Designing an antibody against an Alicyclobacillus metal-dependent transcriptional regulator

A tyrosine sits in a loop between an arginine and a methionine, on a surface rich in positive charge. It belongs to our target, a metal-dependent transcriptional regulator from Alicyclobacillus, and the binder is an antibody Fv. All structures and binding changes here are a model's predictions, not observations.

Target: MPFSPTQEDYLEAIWDLTMRHGYVRVKDVATTLEINSSAVSKMIEKLHKDGIVERRRYMGFRMTPDGYQRGQKLHERRTVIKAFLERMELDSSDTVHQTVEGVEHYVSDEVLNNMRHFLDFIQLHPQWWEQYRNWRKFDNVQNEDVQNDESFNP

Starting binder: VH: QVQLQQSGAELARPGASVKLSCKASGYTFTKYNMNWVKQRTGQGLEWIGEIEISSGKLYYNEKFKGKATLTADKSSSTAYMQLSSLTSEDSAVYFCTRISYNPEDGTFMLDYWGQGTLVTVSA VL: QAVVTQESALTTSPGETVTLTCRSSTGAVTERQNANWVQEKPDHLFTGLIGGTSKRVPGVPARFSGSLIGDKAALTITGAQTEDEAIYFCALLHDDVIVFGGGTKLTVL

Backbone model:
């Protein structure tokens, strides 16, 4: 069953905290997501019922094997999207971060696989990638000169 | 005032079983967890296990699985530990101790201790 | 299996500050190990002092404090008194197991 964007944010936070600490406390999730502890506790109960997390005595909880697998998939998705956007050579890391946050929940497995294939291709074909980068610079100059003319139309 | 009153000394033969008790008073028994700790003469402390009184949920040190069985009776505010298949290695003083737990930050305290029960296993 | 190590013995004098330490074989002690300090006086009289690294059990004198110092948990007695002569155990949580140190015998002369 698919998770909501809110649930995915929890899964990503809990996955990261589990990987770093082995256990996740309610206050850790609350701090990471910048929400109150009662909201975190309610979501944790739902994720527990869904078999995504299990309670750990005195340290809150951690991901079950199923939860870990799902969280890892979400982490890998974020990594691919970030790498793809970094190839766009954007002006700031804040732009990359904001864009990842804004789109990650809506990237299907199909889109993600194609992003991954593209990244693999340009890694294996640096000359093609350089041609593209030069074309992109040239196109940006063309767009500045052609703003009063719609001459480029692929 | 919180008190944990343990049962009296036990003398047992190898292969037998003993059941130790820990009667709690001065607090709401079901709001806290009960733990058991072993101290052999001239040696340190070993954690045996814990019972969550409210739910009956059990946690054991792997070393004591099959050796110790933890139970509780809510109506008498008494926790129990049964030691089975006794050997000379089981001769020790056994303590119950209460854990208070704060789920908000995940901290706990071993705050109150029983007076200990001596178990002697002799041929 | 985790091993928790404490000084075997320390000596202090009334009014002095003394610090006992608690080290884990598995790595740095952090708040996640939930360090506890317990005092044993003669005839198996155990008293909880500190839990959750730094939280004092109600009724424990303010001279007892818990902290993390470097990679270790620490119990500090500020202004030691003669009645503080005892054995002090630390306990750390490793996974779901509480592991005790060997205890530190504190002598107050």
């Amino acid at each position: 069953m698919p998770f909501s964007p809110t649930q995915e944010d929890y899964l990503e936070a809990i996955w990261d905290l589990t990987m770093r600490h082995g256990y996740v406390r309610v206050k850790d999730v609350a701090t990471t997501l910048e929400i109150n502890s009662s909201a975190v506790s309610k979501m944790i109960e739902k994720l527990h019922k869904d078999g995504i997390v299990e309670r750990r005595r005195y340290m809150g909880f951690r991901m079950t094997p199923d939860g870990y697998q799902r969280g890892q998939k979400l982490h890998e998705r974020r990594t691919v999207i970030k790498a793809f956007l970094e190839r766009m050579e954007l002006d700031s890391s804040d732009t990359v971060h904001q864009t990842v946050e804004g789109v990650e929940h809506y990237v299907s497995d199909e889109v993600l696989n194609n992003m991954r294939h593209f990244l693999d291709f340009i890694q294996l074909h640096p000359q093609w990638w350089e041609q593209y980068r030069n074309w992109r610079k040239f196109d940006n100059v063309q767009n500045e000169d052609v703003q009063n003319d719609e001459s480029f139309n692929p | 005032q919180v008190q944990l009153q343990q049962s009296g000394a036990e003398l047992a033969r190898p292969g037998a079983s003993v059941k130790l008790s820990c009667k709690a008073s001065g607090y709401t028994f079901t709001k806290y967890n009960m733990n058991w700790v072993k101290q052999r003469t001239g040696q340190g402390l070993e954690w045996i296990g814990e019972i969550e009184i409210s739910s009956g949920k059990l946690y054991y040190n792997e070393k004591f699985k099959g050796k110790a069985t933890l139970t509780a009776d809510k109506s008498s505010s008494t926790a129990y530990m049964q030691l089975s298949s006794l050997t000379s290695e089981d001769s020790a003083v056994y303590f119950c101790t209460r854990i208070s737990y704060n789920p908000e930050d995940g901290t706990f305290m071993l705050d109150y201790w029983g007076q200990g029960t001596l178990v002697t296993v002799s041929a | 299996q985790a091993v928790v190590t404490q000084e075997s013995a320390l000596t202090t004098s009334p009014g002095e500050t003394v610090t006992l330490t608690c080290r884990s074989s598995t790595g740095a002690v952090t708040e996640r190990q939930n360090a506890n300090w317990v005092q044993e006086k003669p005839d198996h009289l155990f008293t909880g002092l500190i839990g959750g690294t730094s939280k004092r059990v109600p009724g424990v004198p303010a001279r007892f404090s818990g902290s993390l110092i470097g990679d270790k948990a620490a119990l500090t007695i500020t202004g030691a008194q003669t009645e503080d002569e005892a054995i002090y155990f630390c306990a750390l949580l490793h996974d779901d197991v509480i592991v005790f140190g060997g205890g530190t015998k504190l002598t107050v002369l």

Numbering is sequential along each chain. Binder residues are marked HC (heavy chain) or LC (light chain), and unmarked residues, such as that tyrosine, Y58, are the target's. Each step changes the running best, initially the starting binder, and is compared with it.

1. Problem: Would LC D96N be a step backward for this binder? Solution: No, the prediction is more like standing still, and the running best stays. In CDR-L3, the aspartate forms a salt bridge with R56 and a backbone hydrogen bond to R57. Neutral asparagine loses the bridge but keeps the bond and packs against R57. That packing, with a new backbone bond between HC E104 and V26, may offset the loss.

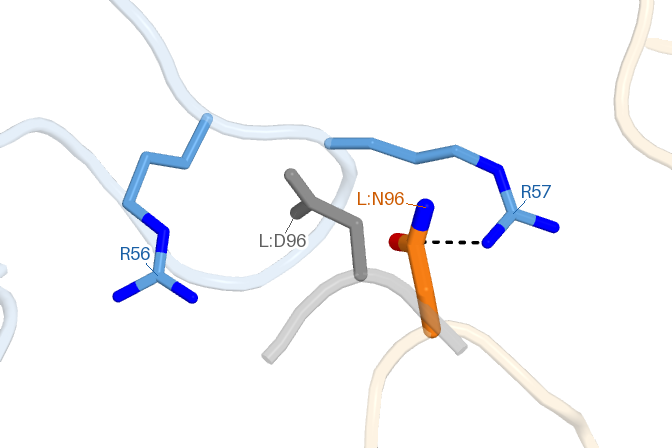
LC D96N beside R56 and R57, with the old side chain gray, the new one orange and target residues blue. Each close-up shows one of several predicted models, with close polar atoms joined by dashes; some don't hold up in repeat predictions, and the text doesn't count them.

2. Problem: Is HC F108L a gain or a loss for predicted binding? Solution: Seemingly neither, and it is not kept. Leucine packs against Y58 from CDR-H3, as phenylalanine does. This contact apparently needs a hydrophobic side chain but not necessarily a ring.

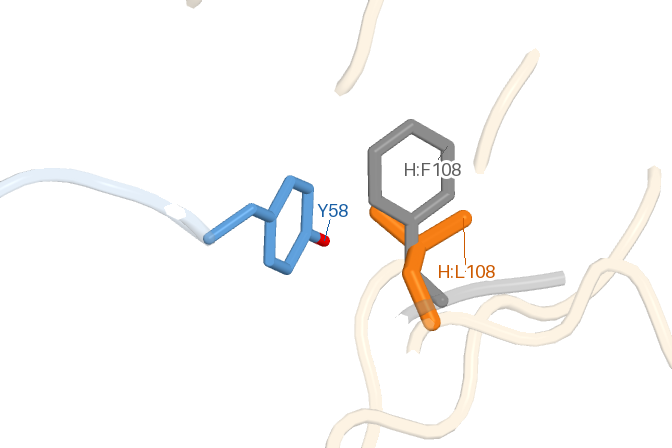
HC F108L beside Y58.

3. Problem: What would you expect from HC E50M + LC R32T? Solution: Expect weaker binding, likely; the pair is dropped. HC E50, in CDR-H2, forms a salt bridge with R57 and a hydrogen bond to Y58. LC R32, in CDR-L1, bonds to the Y23 backbone and pairs with D28. Both changes remove a charge, but the variant cannot be placed reliably on the target, and their effects cannot be separated.

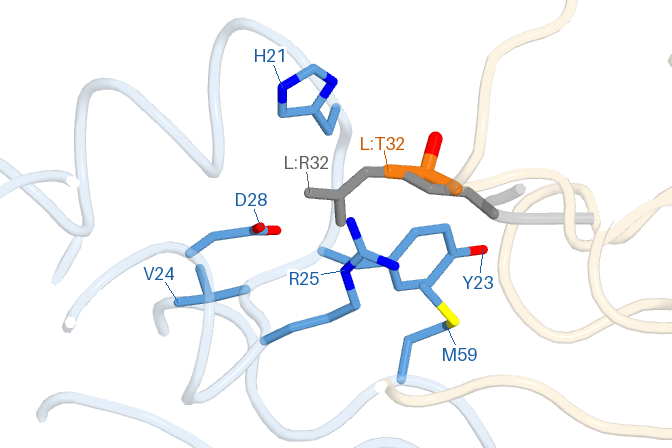
LC R32T amid H21, Y23, R25 and D28.

4. Problem: Would you expect HC N35S + LC I98F to loosen the binder's hold? Solution: Yes, the predicted hold loosens, so neither is kept. These positions, in CDR-H1 and CDR-L3, have no lasting contact with the target beforehand, and the variant's binding geometry is uncertain. The contacts do not explain this result.

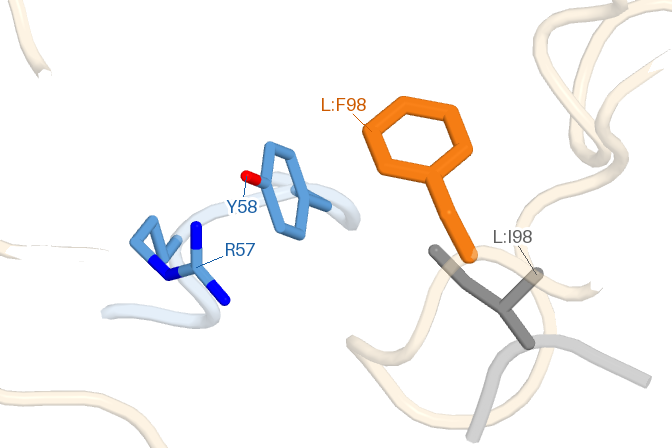
LC I98F with R57 and Y58.

5. Problem: What consequence does LC E31D have for binding? Solution: Predicted binding becomes stronger, and this is the new running best. The CDR-L1 glutamate forms a salt bridge with R25, whereas aspartate pairs with both R25 and K27. The shorter side chain probably places the same charge better between these basic residues. LC L93 also gains packing against Y58.

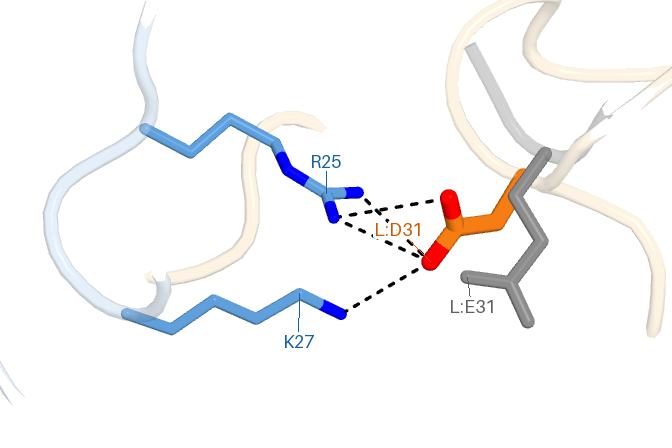
LC E31D beside R25 and K27.

6. Problem: Does HC I99M + LC D96Y weaken or strengthen the binder's grip? Solution: It weakens the predicted grip and is set aside. HC I99, in CDR-H3, packs against Y58, and LC D96 pairs with R56. No dependable arrangement emerges for the variant. Losing the aspartate's charge is tolerated in step 1, so tyrosine's bulk or the flexible methionine is the likelier cause.

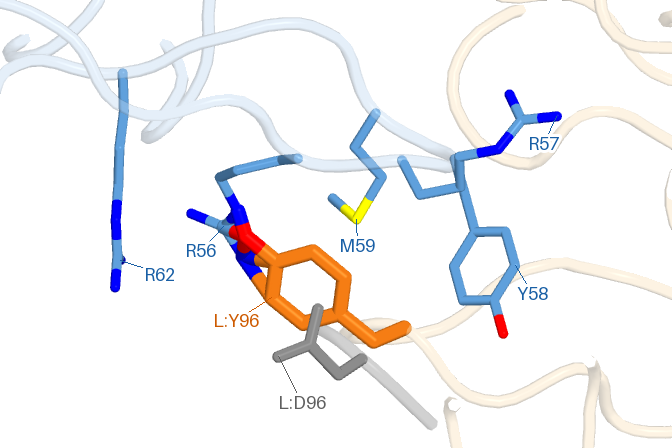
LC D96Y with R56, R57, Y58 and M59.

7. Problem: Would LC R32L be a step backward? Solution: Yes, predicted binding worsens, and arginine stays. It lies against H21, Y23 and R25, bonds to the Y23 backbone and pairs with D28. Leucine leaves the binder's placement in doubt. Arginine's reach and polar tip seem to outweigh any repulsion from nearby R25.

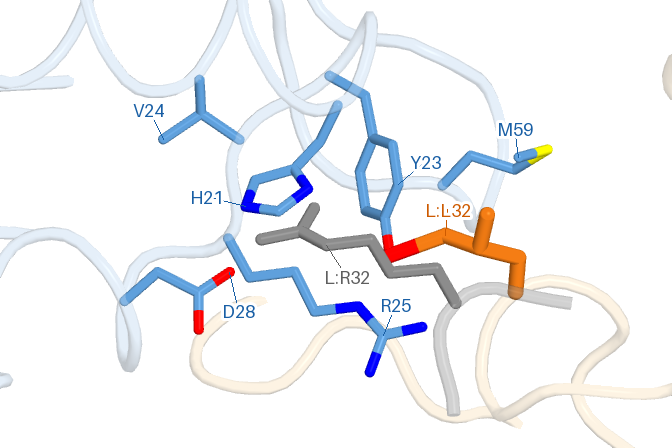
LC R32L amid H21, Y23, R25 and D28.

8. Problem: Is HC Y101L + HC D105E a gain or a loss? Solution: Seemingly a wash in the prediction, so the running best stands. Both lie in CDR-H3. Leucine preserves the tyrosine's packing against Y58, while the longer glutamate rests on K27, which aspartate only grazes. HC N33 loses its hydrogen bond to Y58, perhaps cancelling any benefit.

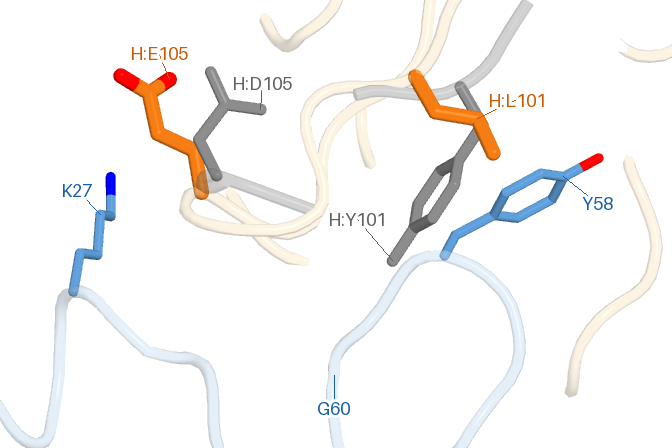
HC Y101L + HC D105E with K27, Y58 and G60.

9. Problem: What would you expect from HC G106T + LC D95E? Solution: Expect stronger binding, probably; both enter the running best. In CDR-H3, glycine only brushes Y58, whereas threonine has a side chain to pack against R25 and M59. In CDR-L3, either acid hardly reaches R56. LC R32 gains a bond to the M59 backbone, though LC D31 loses its bridge to K27. Threonine looks the likelier contributor, but neither change is tested alone.

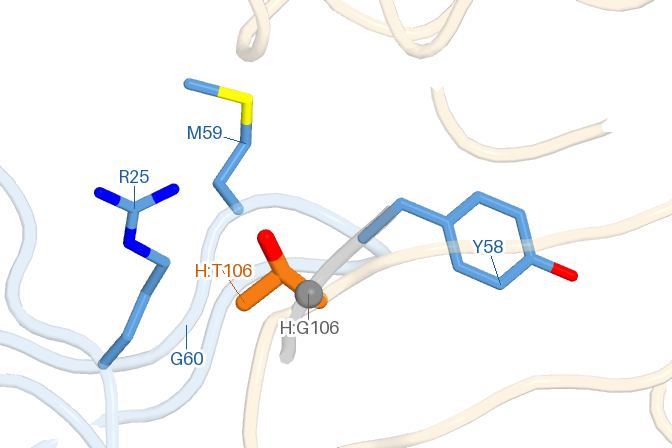
HC G106T with R25, Y58 and M59.

10. Problem: Would you expect HC F108W + LC L93F to loosen the hold? Solution: No, the predicted hold is about the same, and the pair is not adopted. Tryptophan keeps the packing against Y58. In CDR-L3, leucine at this stage merely skims Y58 and M59, while phenylalanine packs against both and R57. Why the added contact brings no clear gain is unexplained.

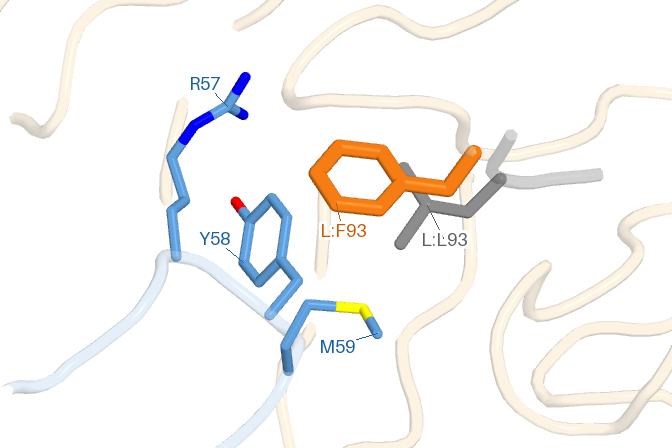
LC L93F beside R57, Y58 and M59.

11. Problem: What consequence does HC E50R + LC R32K have? Solution: Predicted binding becomes far weaker, and both are discarded. The variant has no trustworthy placement. Arginine puts a positive charge where HC E50 pairs with R57, which plausibly causes repulsion. Lysine may also fail to reproduce the bonds from LC R32 to the Y23 and M59 backbones.

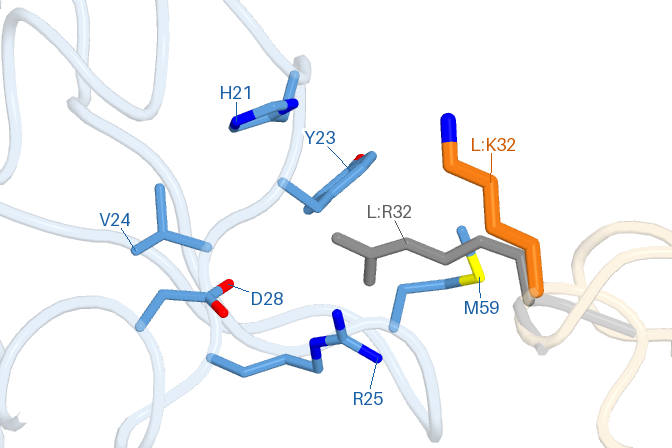
LC R32K, laid onto the earlier design's pose, with Y23, R25 and M59.

12. Problem: Does LC R32G weaken or strengthen the grip? Solution: It greatly weakens the predicted grip and is not kept. Glycine makes only glancing contact with Y23 and M59, giving up arginine's hydrogen bonds and packing. LC D96 also loses its bridge to R56. A new bond from LC N34 to the Y58 backbone apparently cannot compensate.

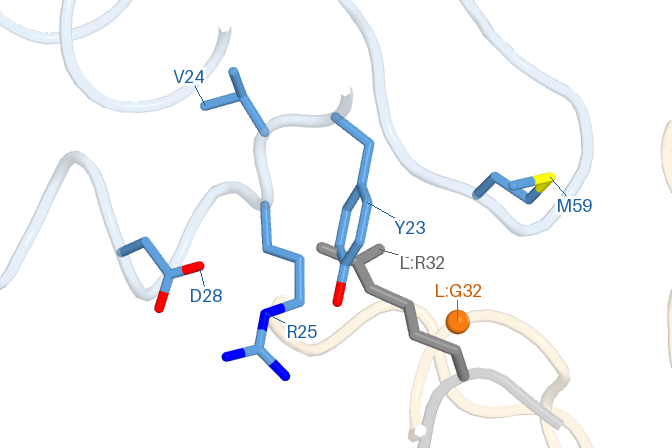
LC R32G with Y23, R25 and M59.

13. Problem: Would HC P103D + LC L93F be a step backward? Solution: No, it is a predicted step forward and becomes the running best. The CDR-H3 proline scarcely meets V26, whereas aspartate forms a salt bridge with R55. Phenylalanine again packs against R57, Y58 and M59, and HC T106 gains a hydrogen bond to R25. Step 10, where phenylalanine has a different partner and brings no clear gain, hints that the aspartate matters, without isolating it.

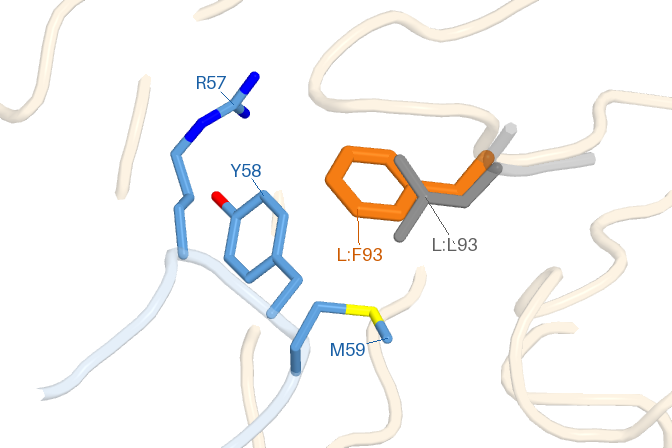
LC L93F with R57, Y58 and M59.

14. Problem: Is LC R32K by itself a gain or a loss? Solution: Seemingly a loss in predicted binding, so arginine remains. Lysine packs against Y23 and M59, but trades arginine's bonds to their backbones for a bond to the H21 backbone. The salt bridges from LC D31 to R25 and LC D96 to R56 also disappear, although LC D96 now pairs with R57. Positive charge alone seems insufficient; arginine's broad hydrogen-bonding tip probably matters.

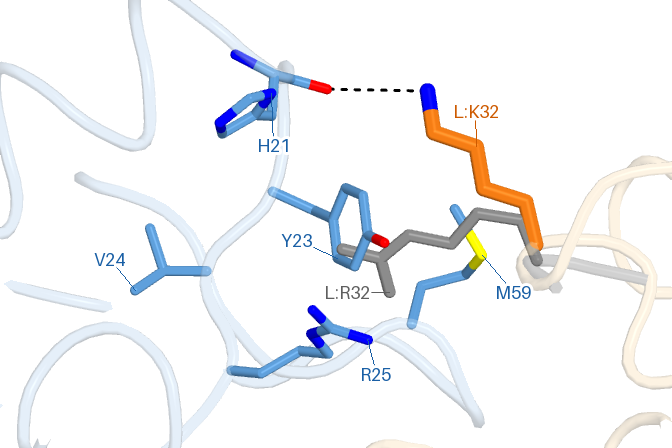
LC R32K amid H21, Y23, R25 and M59.

The best design overall comes from step 13 and carries HC P103D + HC G106T + LC E31D + LC D95E + LC L93F. It is predicted to bind far better than the starting binder, with a confidently modelled interface.

Final binder: VH: QVQLQQSGAELARPGASVKLSCKASGYTFTKYNMNWVKQRTGQGLEWIGEIEISSGKLYYNEKFKGKATLTADKSSSTAYMQLSSLTSEDSAVYFCTRISYNDEDTTFMLDYWGQGTLVTVSA VL: QAVVTQESALTTSPGETVTLTCRSSTGAVTDRQNANWVQEKPDHLFTGLIGGTSKRVPGVPARFSGSLIGDKAALTITGAQTEDEAIYFCALFHEDVIVFGGGTKLTVL

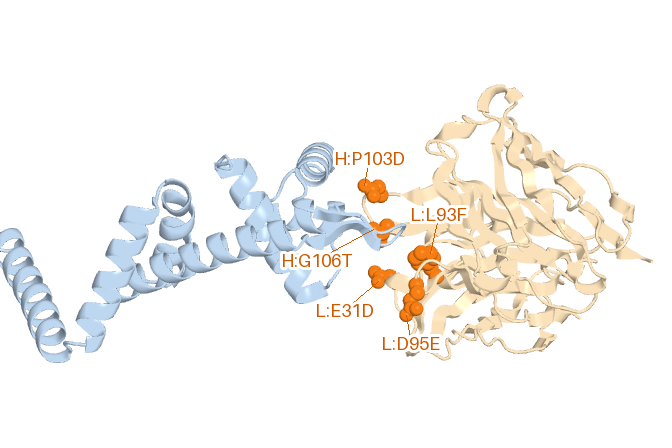
The whole final complex, with the target pale blue, the binder pale orange and side chains that differ from the start as orange spheres.

The predictions favor a binder that surrounds Y58 with hydrophobic side chains, here HC I99, HC Y101, HC F108 and LC F93, while HC N33 and HC E50 supply hydrogen bonds. There is some latitude, since variants with leucine at HC 101, or leucine or tryptophan at HC 108, fare about the same.

Around that core, they favor acids facing the target's basic residues: LC D31 at R25, HC E50 at R57, HC D103 at R55 and, less critically, LC D96 at R56. HC E104 holds the V26 and K27 backbones and S37, while the compact HC T106 fits against R25 and M59.

Above all, they favor keeping arginine at LC 32, bonded to the Y23 and M59 backbones, as every replacement tried fares worse. Removing or reversing the charge at HC 50 is also best avoided, as are the pairs HC I99M + LC D96Y and HC N35S + LC I98F, though all of that evidence comes from combined changes.